Variants of a minibinder against an acyl-CoA dehydrogenase family protein

Our target was an acyl-CoA dehydrogenase family protein from Gammaproteobacteria.

Target sequence: ISAVSVGAAERMLDDALRYAVERKQFGQPIASFQLIQAMLADSKAEIYAAKCMVLDAARRRDQGENISTEASCSKMFATEMCGRVADRCVQIH

Starting binder: SVLAEFRAKFIREQRKLRLSQSIINRLTRGFVRRAERRLRKVLRNHGGQEPEILRKLMRMVVESTYFWYLDKAKTIAEEIAAN

Modelled complex:
Amino acid sequence: ISAVSVGAAERMLDDALRYAVERKQFGQPIASFQLIQAMLADSKAEIYAAKCMVLDAARRRDQGENISTEASCSKMFATEMCGRVADRCVQIH
Amino acid sequence: SVLAEFRAKFIREQRKLRLSQSIINRLTRGFVRRAERRLRKVLRNHGGQEPEILRKLMRMVVESTYFWYLDKAKTIAEEIAAN
């Protein structure tokens, strides 16, 4: 579930970024506006953090550790993050 | 519709978790209500968009809601199995 949520968030952010570079308002791409840039940056940072959590949990499991807590944290963060990224992507369009 | 697609998928995933029908009905209703609320916002704010773009936005909110509710269902199933 965590890896799938991260993948979905990545696809949504990529789509929003492509739209933001192509869409113009006030004579310039909307990617140049501070509010749009902030939403894109926040989304990228949270996706990266979720990827790190997923990879860390996988690495610990491969080393034989009990990762019940790490898995639960990763699932909750990644799924909630995916919802936040989706909302930002909708707003950017 | 994208909502119908994910509703059916959510029900199937909950059955795989061996959740009771009562829990499935409650969680599915919650998922649908939240997805519909988010879809209404998309239609209100983006209803004039090109149809392809609107479809993408609708899928974004339904899919992200689905992941959140699937995580809730998995957590409930784990708690039941532990007790």

The structures and binding effects that follow, however plausible, were predicted and never measured.

We began with V42->F in the binder's second helix, where valine grazed target V90. For predicted binding, this was severely detrimental against the reference, meaning the best design so far, here the starting binder. No reliable bound arrangement emerged, perhaps because the ring lacked room.

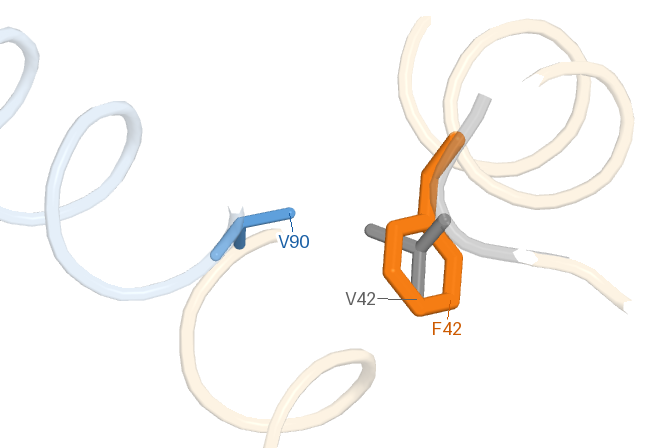
V42->F beside target V90, with the old side chain gray, the new one orange and target residues blue. The close-ups each come from a single predicted structure, whose polar contacts are dashed; the description keeps to bonds found in a majority of the models.

Round two tried F67->N in the third helix, where phenylalanine lay against target I1, V4, S5, A8, T79 and C82. Following this mutation, the target was predicted to be bound far more weakly. The binder could not be placed with confidence, probably because a small polar amide covered that patch poorly.

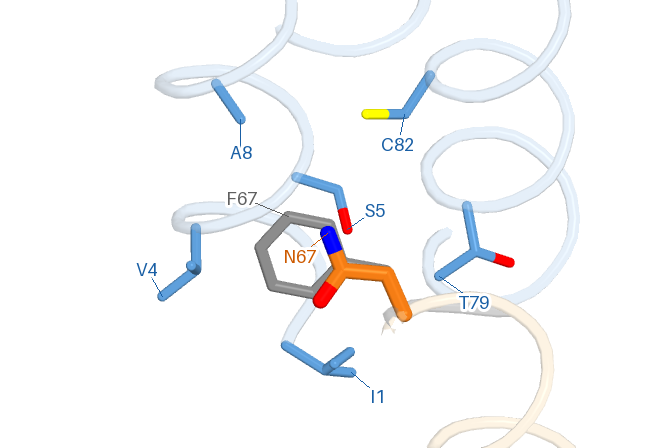
F67->N among target I1, V4, S5, A8, T79 and C82.

Next came H46->M with Q49->L. Binder H46, in the second helix, touched target V90 and H93 and hydrogen-bonded to the V90 backbone, while loop residue Q49 bonded to the H93 backbone. The variant's modelled binding fell far short of the reference, with no convincing complex. Neither new side chain could form those bonds, a plausible cause.

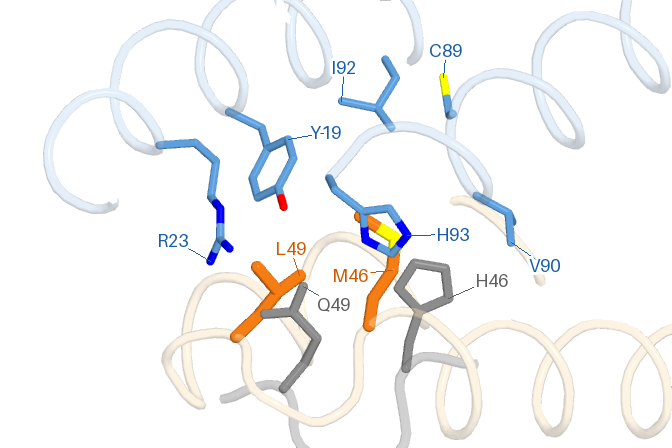
H46->M and Q49->L near target V90 and H93.

Round four changed the binder's loop contact with target H93 alone, through Q49->N. Predicted binding held, and we kept the reference. Asparagine made no lasting contact, while binder K56 gained a hydrogen bond to H93. The glutamine's bond therefore seemed dispensable.

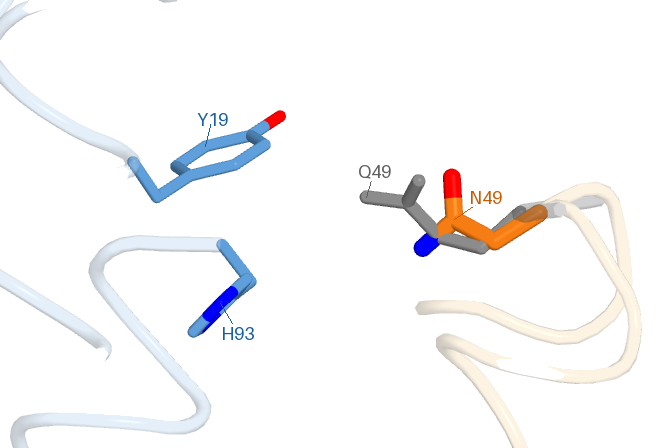
Q49->N near target Y19 and H93.

M60->A shortened a third-helix side chain that rested on target M12 and C89. So, variant versus reference: the variant was computed to bind far more weakly. It had no dependable placement, suggesting that alanine left a hydrophobic space unfilled.

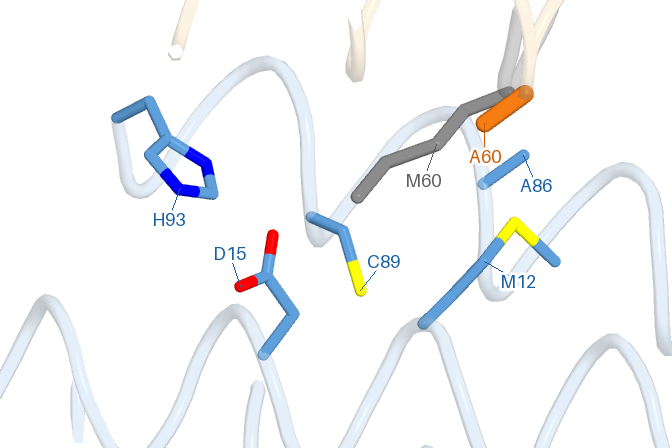
M60->A facing target M12, A86 and C89.

Round six paired M60->E, at that same spot, with E63->I, replacing a glutamate salt-bridged to target R11. With both, the binder's expected engagement was greatly impaired. No credible complex formed. Charge against a greasy surface, the missing bridge, or both could have been responsible.

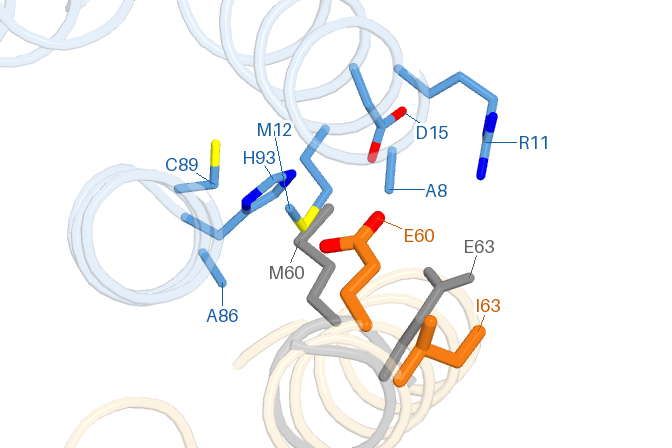
M60->E and E63->I near target R11, M12 and C89.

Then came S64->T and F67->D, where the serine touched target C82 and the ring covered the patch around it. As far as predicted binding went, the pair was highly detrimental. The binder's position became uncertain. Burying aspartate was probably costly, though threonine's share remained unknown.

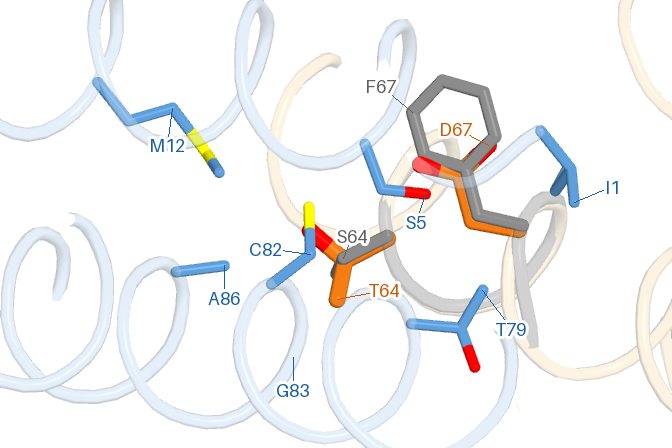
S64->T and F67->D near target S5, T79 and C82.

Round eight made K74->I, farther along the third helix, where lysine had no persistent target contact. Afterwards, the target was predicted to be bound better, and this became the reference. Isoleucine settled against target I1, and binder K56 gained packing and a hydrogen bond with target H93. Extending the hydrophobic face likely helped.

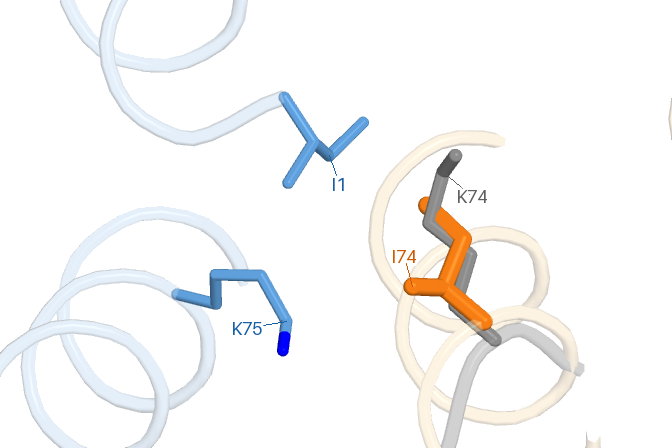
K74->I beside target I1 and K75.

Round nine combined I53->T and W68->K in the third helix. The isoleucine brushed target H93, and the tryptophan leaned on target E80. In the calculations, the variant outperformed the reference, and both mutations were carried forward. Threonine still only brushed H93, lysine skimmed target T79 and E80, and binder F67 lost target I1. Lysine may have suited its acidic neighbour, but the contacts did not explain the gain.

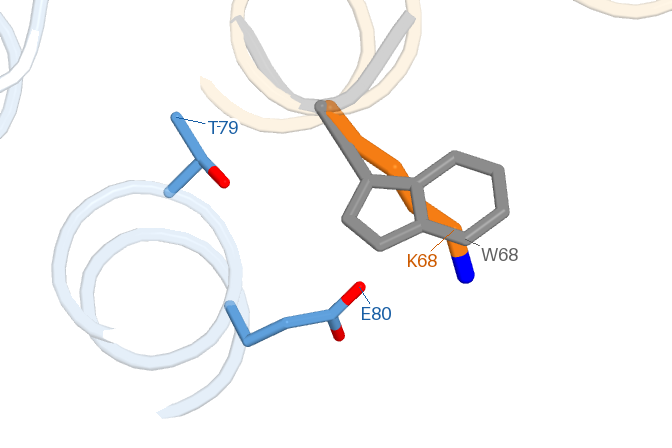
W68->K beside target T79 and E80.

Next was D71->W, at a third-helix aspartate that touched target K75 and T79 and by now formed a salt bridge with K75. Predicted binding worsened, so the reference stood. Tryptophan spread over target S72, K75 and M76, and binder F67 regained target I1. The bulky ring may have fitted awkwardly despite its new contacts.

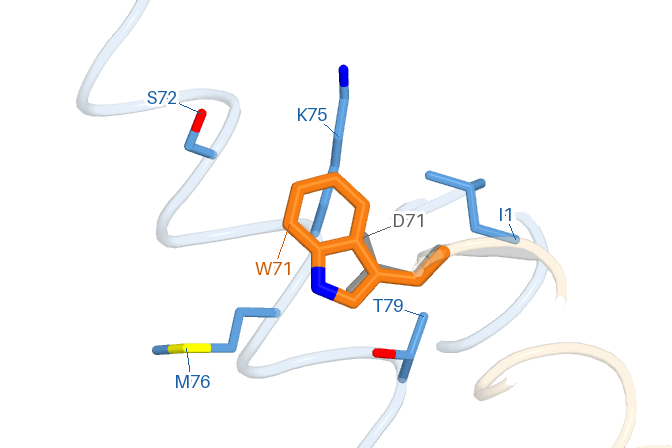
D71->W among target S72, K75, M76 and T79.

Round eleven tried F67->L, with the ring then contacting target V4, S5, A8, T79 and C82. Variant and reference were predicted to bind about equally, and phenylalanine stayed. Leucine kept only S5. Set beside asparagine, this suggested that hydrophobic bulk mattered more than the ring itself.

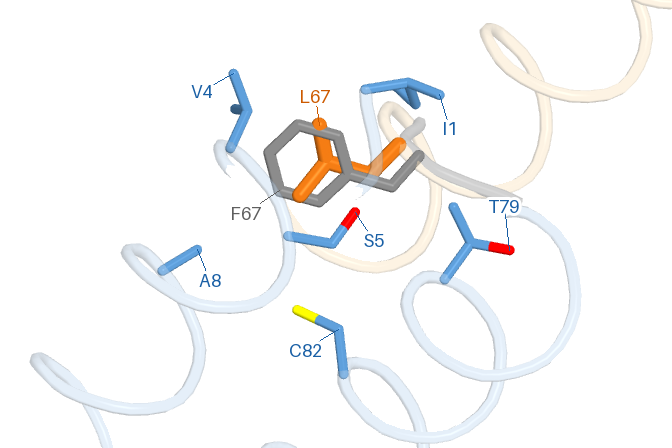
F67->L among target V4, S5, A8, T79 and C82.

D71->A returned to the aspartate lying against target K75 and T79. With alanine, the binder's expected engagement was enhanced, giving a new reference. Alanine touched both residues without the salt bridge, and binder F67 recovered target I1. Since tryptophan had restored that contact too, the likelier explanation was that a small, uncharged residue was easier to bury here.

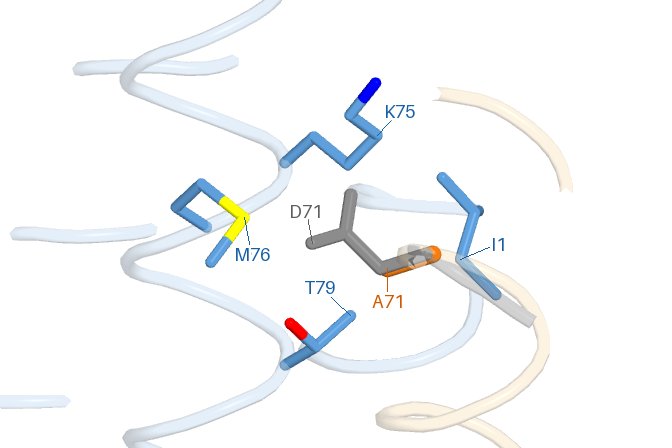
D71->A beside target K75 and T79.

Round thirteen made L57->Q, where a third-helix leucine nestled against target V90 and H93. For computed binding, it was strongly detrimental. No trustworthy arrangement appeared, presumably because a polar amide could not replace the hydrophobic contact.

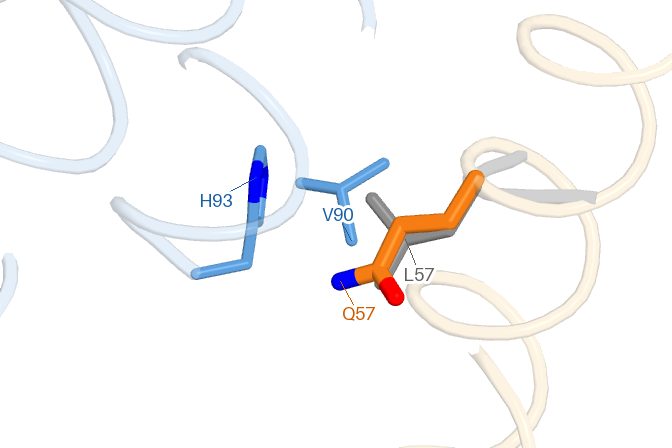
L57->Q facing target V90 and H93.

M60->L revisited the methionine on target M12 and C89. Following it, the target was predicted to be bound less well than by the reference. Leucine kept M12 but lost C89, although binder V42 and K68 gained packing on target V90 and E80, respectively. Methionine's longer, flexible reach seemed to matter.

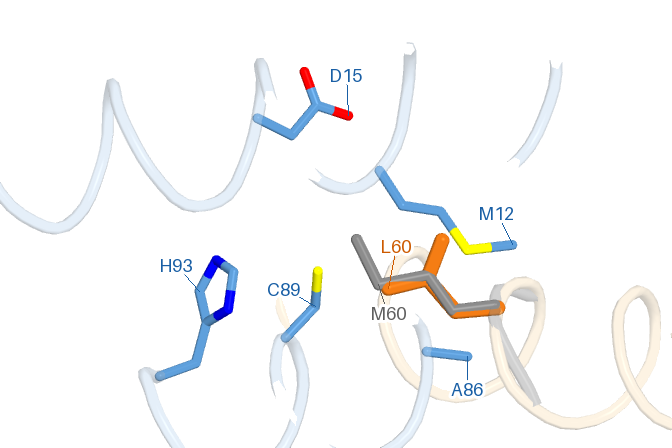
M60->L facing target M12, A86 and C89.

Round fifteen joined E63->N with F67->R. The glutamate now only grazed target A8 and R11, while the ring covered its original patch. Modelled binding fell far below the reference, and no settled complex emerged. Charge at binder position 67 was the likelier culprit, though it was not tested alone.

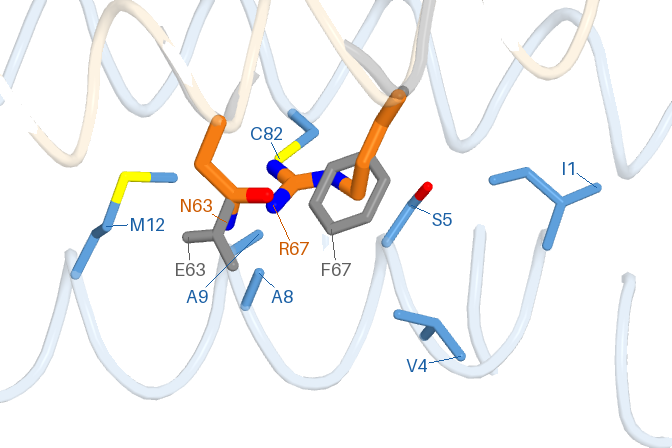
E63->N and F67->R near target I1, V4, A8 and C82.

Then came L57->Y and A71->Q, at the binder's contacts with target V90 and H93 and with target K75 and T79, respectively. Predicted binding worsened sharply. The binder had no reliable placement, and either larger, more polar side chain might have crowded its site.

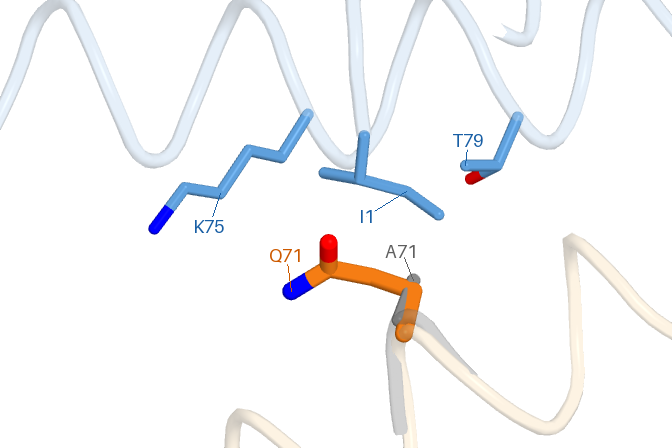
A71->Q near target I1, K75 and T79.

Round seventeen made K68->Q, at a lysine now salt-bridged to target E80. Variant versus reference: they were computed to bind about the same, and lysine stayed. Glutamine only skimmed target T79, E80 and G83, so the bridge apparently contributed little.

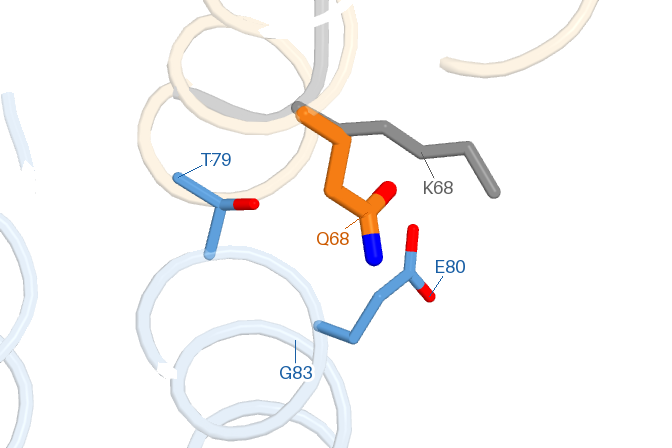
K68->Q beside target T79, E80 and G83.

K56->R came with T75->I, both in the third helix. Binder K56 lay against target D15 and H93, salt-bridging the first and hydrogen-bonding the second, while binder T75 hydrogen-bonded to target K75. With this pair, expected engagement was greatly impaired. Arginine kept the bridge but lost H93, isoleucine touched target M76 instead, and binder A71 lost target K75. These losses perhaps outweighed new packing by binder V42, M60 and K68, but neither mutation could be singled out.

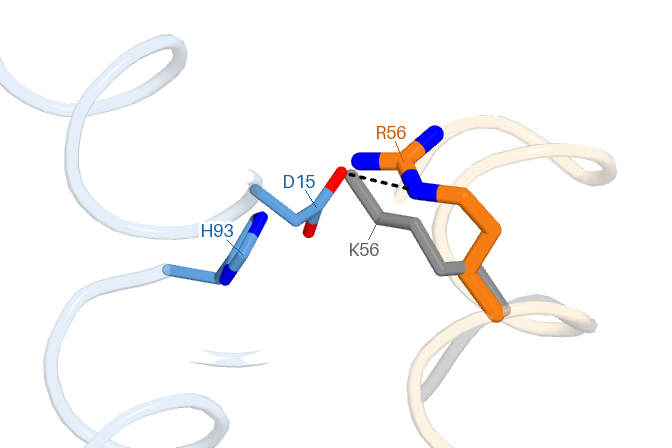
K56->R beside target D15 and H93.

Round nineteen paired K68->M and E78->Y, replacing third-helix residues salt-bridged to target E80 and K75, respectively. For predicted binding, this was detrimental, and the reference stood. Methionine rested on target T79 and E80, binder V42 met target V90, and tyrosine found no stable partner. Since the E80 bridge had seemed expendable, losing the K75 bridge was the likelier cost.

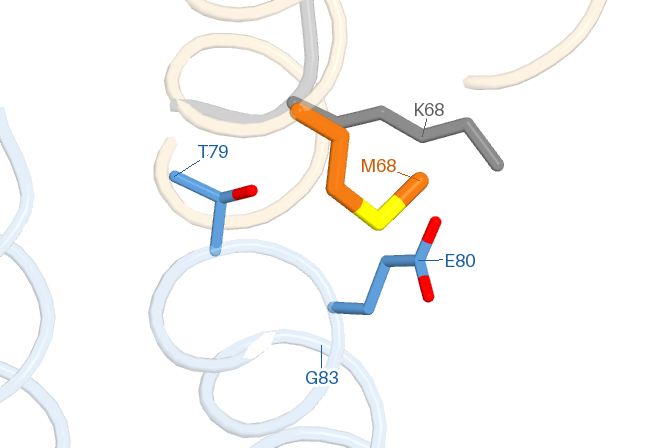
K68->M beside target T79, E80 and G83.

The best design overall was therefore the one from round twelve, carrying I53->T, W68->K, D71->A and K74->I. It was predicted to bind far better than the start, with a confidently modelled interface.

Its sequence: SVLAEFRAKFIREQRKLRLSQSIINRLTRGFVRRAERRLRKVLRNHGGQEPETLRKLMRMVVESTYFKYLAKAITIAEEIAAN

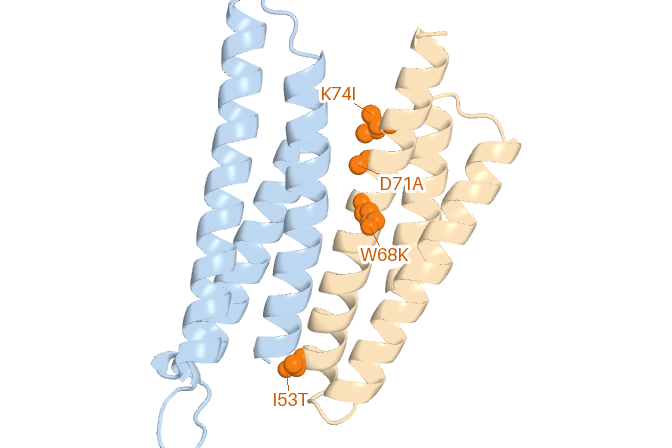
The final complex, with the target pale blue, the binder pale orange and side chains differing from the start as orange spheres.

So what did this target want? The predictions favored a hydrophobic face along the binder's third helix: leucine at 57 against target V90 and H93, methionine at 60 reaching M12 and C89, phenylalanine or leucine at 67 near S5, a small alanine at 71 against K75 and T79, and isoleucine at 74 on I1. Around that face, they favored keeping binder H46 and K56 near target H93, and binder T75 and E78 as polar partners for target K75, though that evidence came from paired mutations. Binder position 49 tolerated asparagine, and 68 accepted lysine or glutamine. They argued against polar or charged residues at 57, 60 and 67, shorter side chains at 60, and large rings at 42 and 71.